# Design review: a minibinder for an Aha1-like domain

The target is an Activator of Hsp90 ATPase homologue 1/2-like C-terminal domain-containing protein from Pseudomonadota.

Target sequence: MTATTANAARKDISLEIVRDFEAPVSLVFKVWSTPEHMLRWWGPRDFTPHSVNMNFRPGGAWRACIRSPEGQDYWMSGVYREVREPEKLVFTFAWDEEGEPGNDTLVTVSFADIGGRTRLTFQQTPFETVEERDSHQEGWGECLERLKDYVEHV

Its site combines an aromatic patch (F47, Y74, W95), an acidic helix (E131, E132, D134, E138) and loops bearing more glutamates (E70, E97, E98, E128). The 92-residue binder faces it mainly through helix 4.

Starting binder: SREERKDEIRDILGAKFAEMVELARNGDMEGVKKVADEVEKVLKDYLDEENVKEIMKKLKEIVKKNEDGKHQYEFRLGLILLSRKTVKRVKN

Folding the sequences together gives this model.
């Protein structure tokens, strides 16, 4: 693979994570729907969410902040595109860059009922580079493990 | 074109920052600093002097925060965000 080949495929750079939860789809979906819940699980390991605002409907804006162990704040925001309770959530995602939204990506979260439990599929696209995609895949993987701990502990 | 130059530096920084991440994971912080010096030389071909100075100040802060190699996720995120900031500042 050459650098030119990597550039030509840039708009197809995506991630997908699948996780099974020992909780019903209604609960797993619900904890995505309010700031109170998201403040308990949002963010990669060791980051602390401390601000979440959301208008949980198609066209509604959302904005969140996570704080690193070293005290650095990372703001992110987007817009909900689809809210199909309990099976599908689609929203845009961008990090804030110097007080402005960065490069928009599209996140799709699908919640499948598997015999009273949930199979969650998390997809995000497009990334500008494979390095960005891999970093987000690591962060979302940790975030989804926190979600698992949250919904399965309660 | 400016868009071609943006694509060009994005790819160069992607490779340089990936190298820095691997060096940091292996504990080679002297290697990380050497690659950061290489980044400065690249930036001078794409950004004006004031922006080179600002970007390098940020890069050094990102590197310093991960000197012990124990903040790898934040390091990678910081570098990604810095790359996107740099691309926006490419001169014609």
């Amino acid at each position: 693979m050459t650098a030119t080949t990597a550039n030509a495929a840039r708009k197809d750079i995506s991630l997908e994570i699948v996780r099974d939860f020992e909780a019903p789809v209604s609960l797993v979906f619900k904890v995505w729907s309010t700031p109170e819940h998201m403040l308990r699980w949002w963010g990669p390991r060791d980051f602390t969410p401390h601000s979440v605002n959301m208008n949980f409907r198609p066209g509604g804006a959302w904005r969140a902040c996570i704080r690193s162990p070293e005290g650095q704040d990372y703001w992110m925001s987007g817009v909900y595109r689809e809210v199909r309770e309990p099976e599908k959530l689609v929203f845009t995602f961008a990090w804030d860059e110097e007080g402005e939204p960065g490069n928009d990506t599209l996140v799709t979260v699908s919640f499948a009922d598997i015999g009273g439990r949930t199979r969650l599929t998390f997809q995000q696209t497009p990334f500008e580079t494979v390095e960005e995609r891999d970093s987000h895949q690591e962060g979302w993987g940790e975030c989804l493990e926190r979600l698992k701990d949250y919904v399965e502990h309660v | 074109s400016r868009e071609e130059r943006k694509d060009e530096i994005r790819d160069i920084l992607g490779a340089k920052f990936a190298e820095m991440v691997e060096l940091a994971r292996n504990g080679d912080m002297e290697g990380v600093k050497k690659v950061a010096d290489e980044v400065e030389k690249v930036l001078k071909d794409y950004l004006d002097e004031e922006n080179v100075k600002e970007i390098m100040k940020k890069l050094k802060e990102i590197v310093k925060k991960n000197e012990d190699g124990k903040h790898q996720y934040e390091f990678r995120l910081g570098l990604i965000l810095l790359s996107r900031k740099t691309v926006k500042r490419v001169k014609n």

Structures and binding changes alike are computed, not measured in the lab. Each round applies its swaps to the incumbent, the best design so far.

## 1. R84->K

R84->K is a predicted improvement over the starting design. On helix 4, lysine keeps the salt bridge to target E132 and trades the one to E97 for one to E128, suggesting that the shorter cation fits this acidic cluster better. The swap is kept.

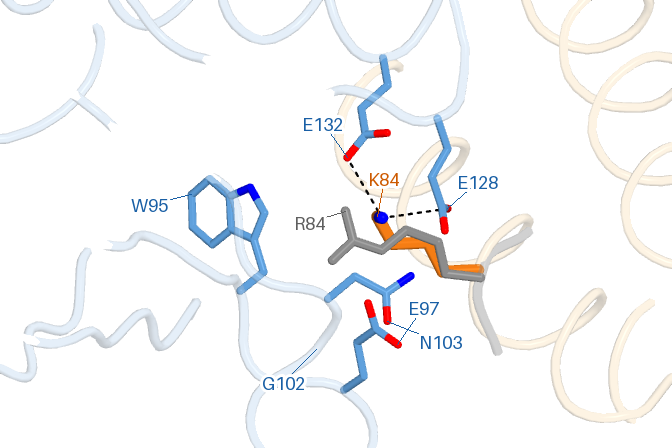
R84->K near target E97, E128 and E132, with the old side chain gray, the new one orange and target residues blue. In every panel, a dashed line is a polar contact in that particular model; the text follows the consensus of the predictions, so the two can differ.

## 2. I80->F

I80->F is predicted to weaken binding. This helix 4 position retains target E132 but leaves E131 for W95 and H136, while binder K84 shifts a salt bridge from target E132 to E97. The ring may be too bulky here, and isoleucine stays.

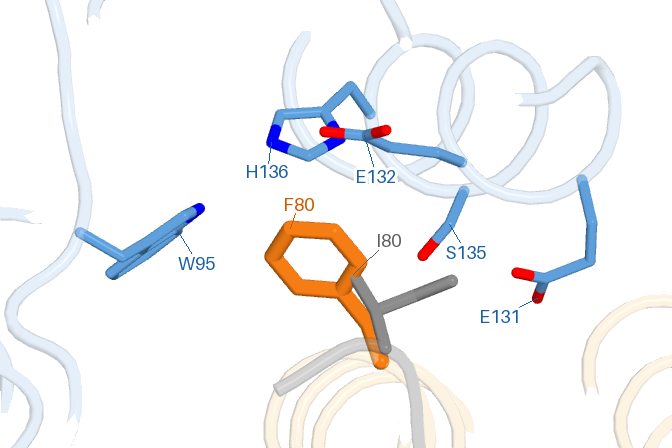
I80->F among target W95, E131, E132 and H136.

## 3. R10->Y

In modelled binding, R10->Y on the binder is a step backward. The helix 1 tyrosine still lies against target E128 and T129, but a hydrogen bond replaces the salt bridge to E128. Charge probably matters beside this acidic loop, and arginine stays.

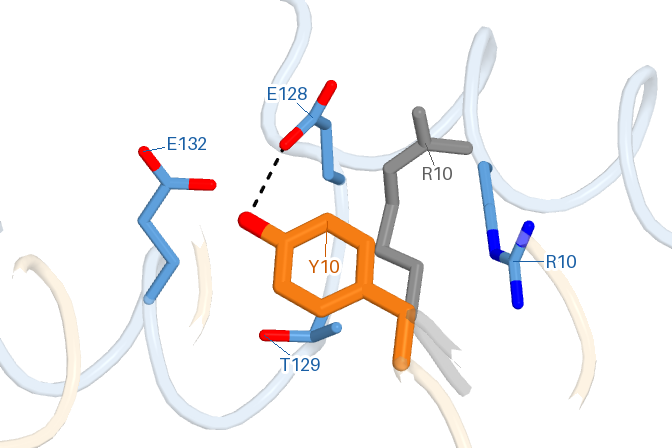
Binder R10->Y beside target E128 and T129.

## 4. A24->S + I80->V

Predicted affinity improves with A24->S + I80->V. Binder position 24, in helix 1, has no lasting target contact as either residue. Valine keeps target E132 and gives up E131. A smaller side chain may sit more comfortably against that helix, but neither swap is tested alone. Both carry forward.

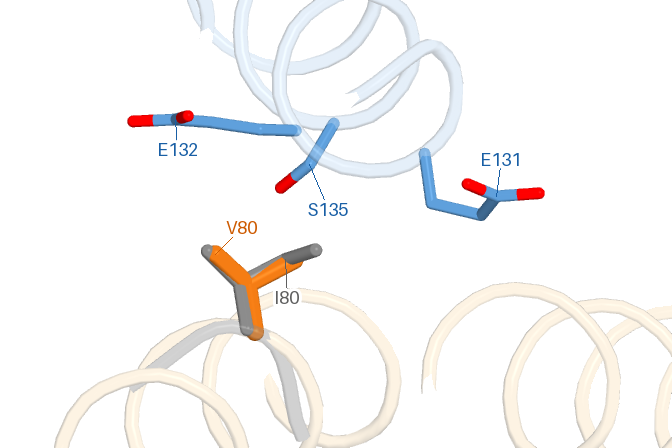
I80->V beside target E131, E132 and S135.

## 5. G14->K

G14->K is predicted to weaken binding sharply. Glycine in helix 1 only grazes target E131. Lysine rests against it, but binder A18 loses E131 and binder R76 loses target D134. Despite the attractive charge, a long side chain probably crowds this close approach. Glycine stays.

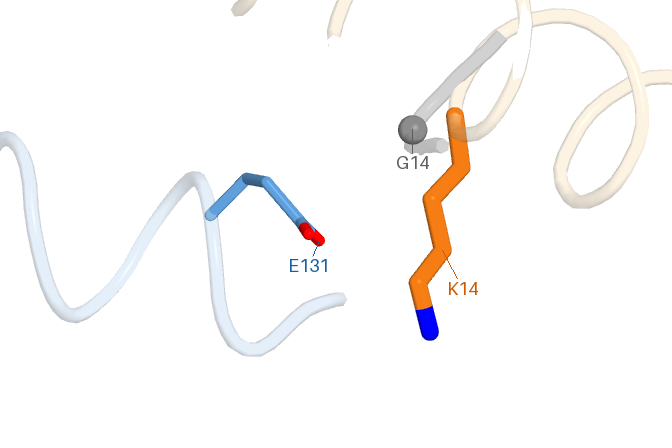
G14->K next to target E131.

## 6. E74->K + K85->E

In computed binding, E74->K + K85->E is a large step backward. In the incumbent's helix 4, E74 hydrogen-bonds to target S68 and Y74, and K85 touches target E98. The variant has no reliable pose, so broken hydrogen bonds and repulsion from E98 are only possible explanations. Both swaps are dropped.

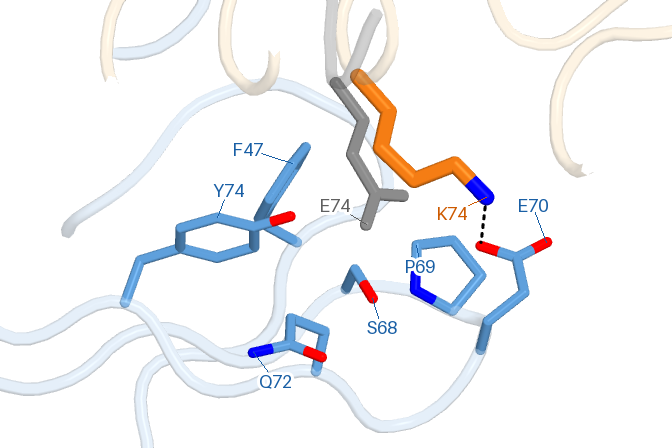
Binder E74->K with target F47, S68 and Y74.

## 7. E74->D + V80->I

Expected affinity falls steeply with E74->D + V80->I. Aspartate preserves the hydrogen bonds to target S68 and Y74, but loses F47 and sits near the like charge of E70. Isoleucine still touches target E132 and served in earlier incumbents, so the shorter acid is the likelier cause, though it is not isolated. Neither is kept.

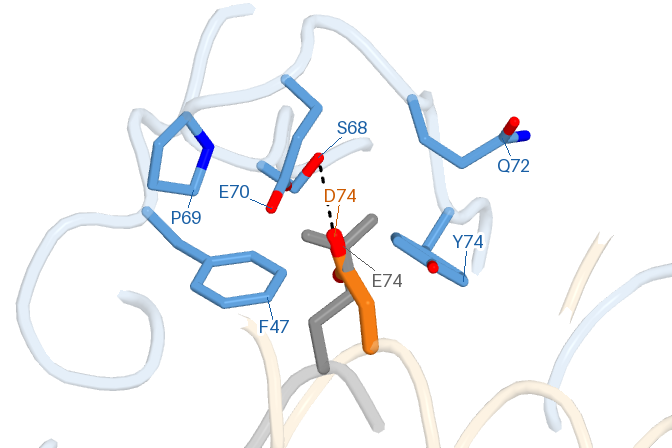
Binder E74->D near target F47, S68, E70 and Y74.

## 8. G14->Y + E74->I

G14->Y + E74->I is predicted to weaken binding greatly. The variant cannot be placed with confidence. Tyrosine may crowd target E131, and an isoleucine side chain cannot hydrogen-bond to target S68 or Y74. The incumbent stands.

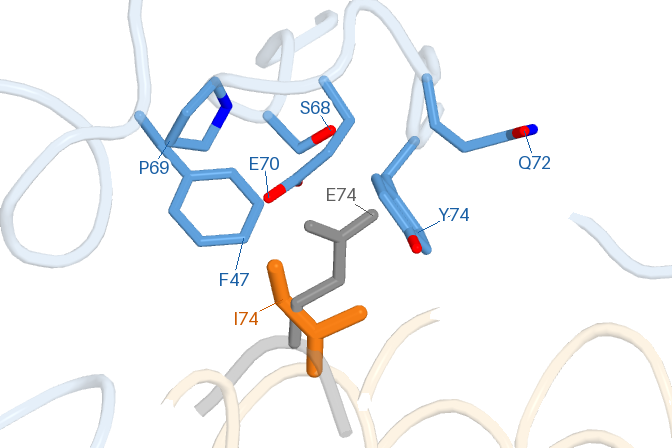
Binder E74->I with target F47, S68 and Y74.

## 9. L77->T

For modelled binding, L77->T is a major setback. Leucine, in helix 4, lies against target Y74 and W95. Threonine leaves both for a hydrogen bond to target S135, and binder E74 loses target F47. A polar contact seems a poor substitute for covering the aromatic patch, and leucine stays.

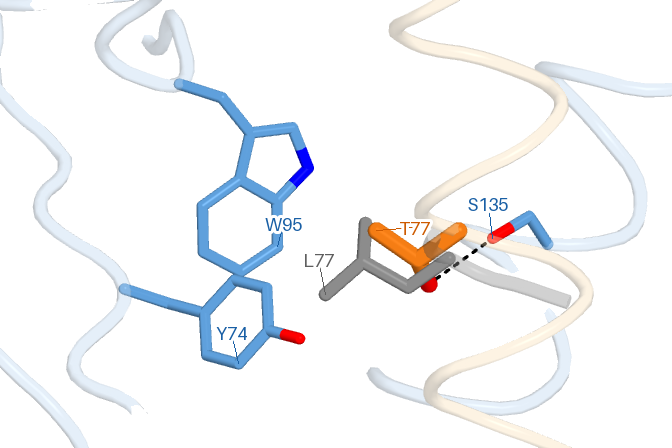
L77->T beside target Y74, W95 and S135.

## 10. R10->Y + E74->T

Predicted affinity drops far below the incumbent's with binder swaps R10->Y + E74->T, and no dependable pose emerges. The tyrosine is already unfavorable alone. Threonine may add to the loss by lacking glutamate's charge and its reach toward target S68 and Y74. Both are discarded.

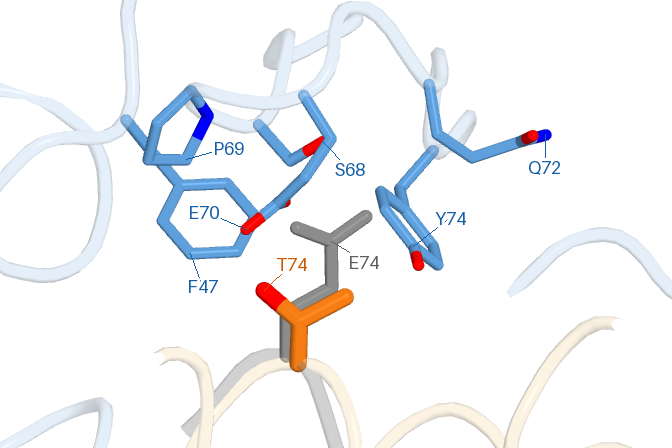
Binder E74->T with target F47, S68 and Y74.

## 11. G14->R + K85->L

G14->R + K85->L is computed to weaken binding severely. Leucine maintains the contact with target E98. Arginine forms a salt bridge to target E131, yet binder A18 and R76 lose the same contacts as in round 5. That repetition suggests crowding at position 14, although the pairing leaves the cause open. Neither carries forward.

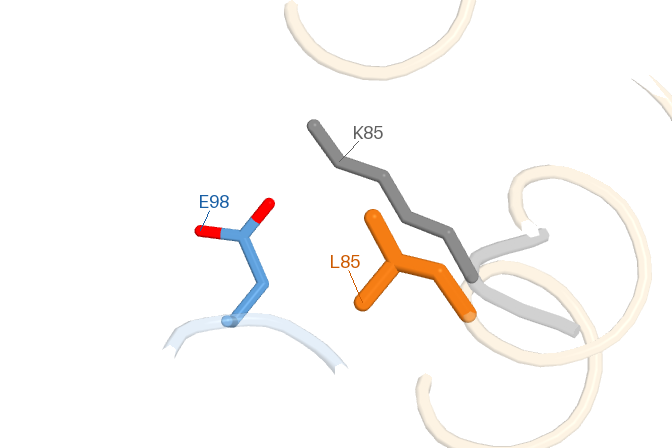
K85->L next to target E98.

## 12. K85->I

In predicted binding, K85->I is a gain over the incumbent. Both side chains rest against target E98, so the contacts do not explain the difference. The incumbent's lysine makes no salt bridge there, which may make its charge dispensable. Isoleucine is kept.

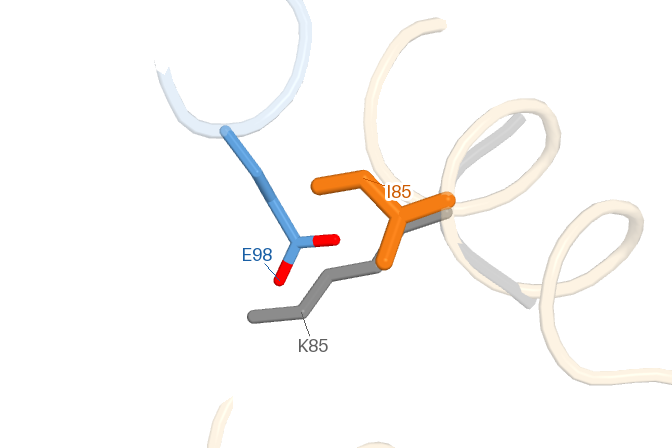
K85->I next to target E98.

## 13. Y73->W + R76->L

Modelled affinity declines with Y73->W + R76->L, both in helix 4. Tryptophan retains target P44, F47, E138 and G139, adding I66, W95 and a hydrogen bond to the S135 backbone. Leucine loses target D134 and the salt bridge to E138, while binder K84 loses its bridge to target E97. The lost charge pairs may outweigh the added packing. The pair is dropped.

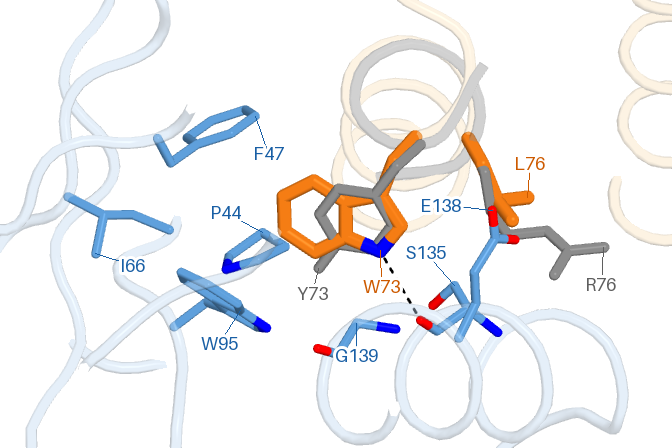
Y73->W + R76->L among target F47, W95, S135 and E138.

## 14. A18->G + K84->R

A18->G + K84->R is predicted to weaken binding. Without its methyl group, position 18 in helix 1 hardly reaches target E131. Arginine keeps the salt bridges to target E97, E128 and E132 but no longer packs against E132. Either change could contribute, and the result agrees with round 1. The incumbent stands.

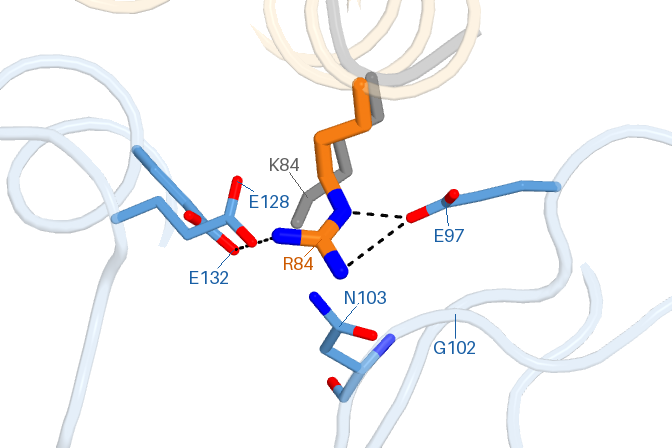
K84->R among target E97, E128 and E132.

## 15. D48->S + H71->Y

In computed binding, D48->S + H71->Y is a step forward. Both lie in binder loops, and position 48 makes no persistent target contact before or after. Tyrosine preserves histidine's packing and hydrogen bond with target E70 and adds P69, while binder Y73 gains a hydrogen bond to the target's S135 backbone. Ring packing against proline plausibly helps, though the swaps are not separated. Both are kept.

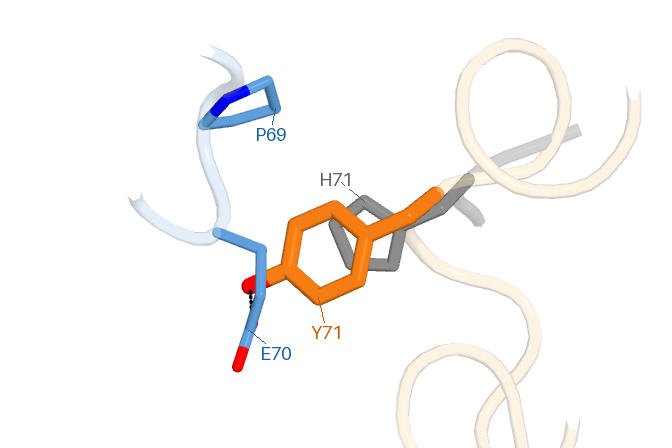
H71->Y beside target P69 and E70.

## 16. K65->R + L77->F

Expected affinity declines sharply with K65->R + L77->F. In the incumbent, K65 on helix 3 touches target E70, and L77 covers target Y74 and W95. Phenylalanine may overfill that space, but with paired swaps and no trustworthy pose, this is conjecture. Neither is adopted.

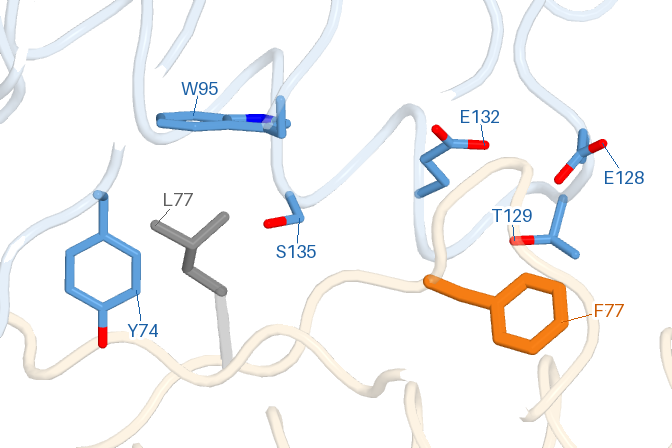
L77->F, with the variant laid onto the incumbent's pose, near target Y74 and W95.

## 17. L43->I + Y71->K

L43->I + Y71->K is predicted to reduce binding. Position 43, in helix 2, has no stable target contact either way. Lysine still touches target E70 but loses the hydrogen bond to it and the contact with P69, and binder Y73 loses its bond to target S135. This loop appears to favor a ring over a complementary charge. Both swaps are dropped.

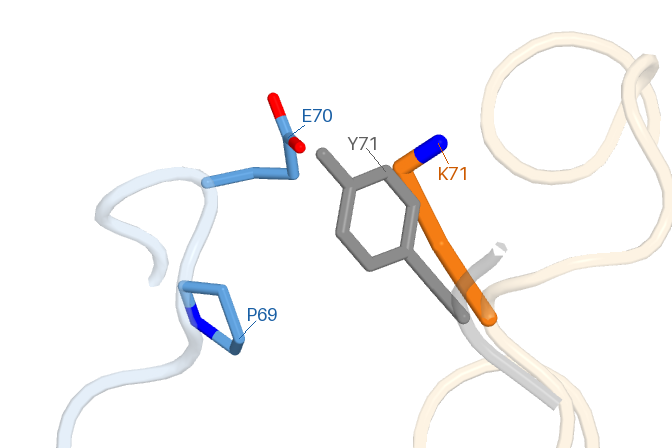
Y71->K beside target P69 and E70.

## 18. A18->G + R76->A

In modelled binding, A18->G + R76->A falls behind the incumbent. Glycine again nearly loses target E131. Alanine gives up arginine's salt bridges to target E131 and E138, loses D134 and only brushes S135, while binder Y73 loses its bond to that serine. Both truncations probably loosen the hold on the acidic helix, and neither is kept.

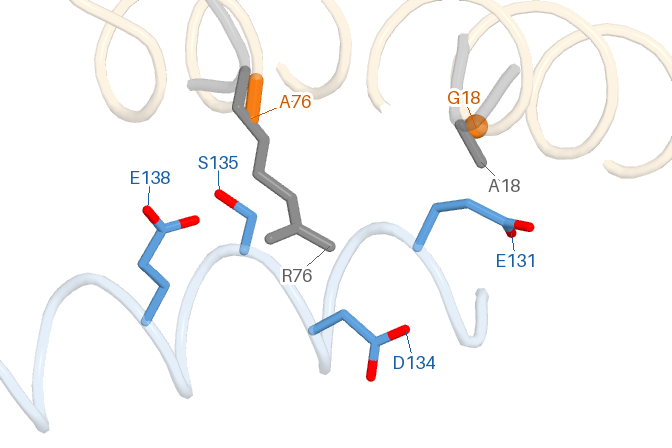
A18->G + R76->A facing target E131, D134, S135 and E138.

## The resulting design

The best design comes from round 15 and carries A24->S + D48->S + H71->Y + I80->V + R84->K + K85->I. It is predicted to bind far better than the start, with a confidently modelled interface.

Final binder: SREERKDEIRDILGAKFAEMVELSRNGDMEGVKKVADEVEKVLKDYLSEENVKEIMKKLKEIVKKNEDGKYQYEFRLGLVLLSKITVKRVKN

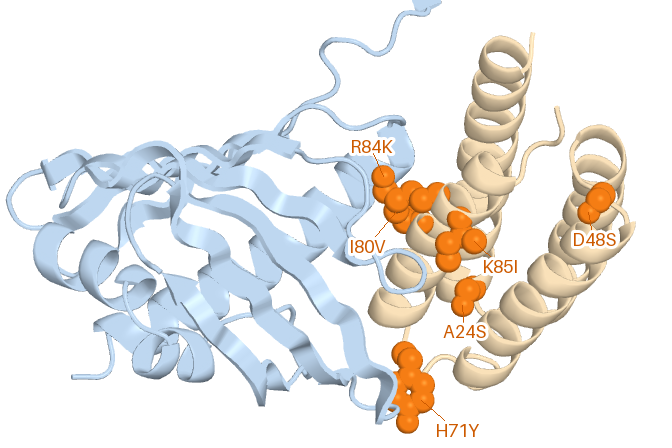
The final complex, with the target pale blue, the binder pale orange and side chains that differ from the start as orange spheres.

## What this target wants

The predictions favor a helix that covers the aromatic patch and offers cations to the surrounding acids. At its center, binder L77 and L81 meet target Y74 and W95, while binder Y73 lies against target P44 and F47. Binder E74 reaches target F47 and hydrogen-bonds to S68 and Y74. Every variant replacing this glutamate fares far worse, though each carries a second swap. L81 is untested.

Around that center, the favored binder has arginine at 10 for target E128, arginine at 76 for target E131 and E138, and lysine at 84 for target E97, E128 and E132. It also has isoleucine at 85 and, on evidence from paired swaps, tyrosine at 71, valine at 80 and alanine at 18.

On the binder, the predictions argue against long side chains at 14, an aromatic ring at 80, a small polar residue at 77 and possibly a larger one there too. They also discourage removing the charges at 10, 74 or 76. A new salt bridge or hydrogen bond is not enough to expect tighter binding when existing packing is lost along with it.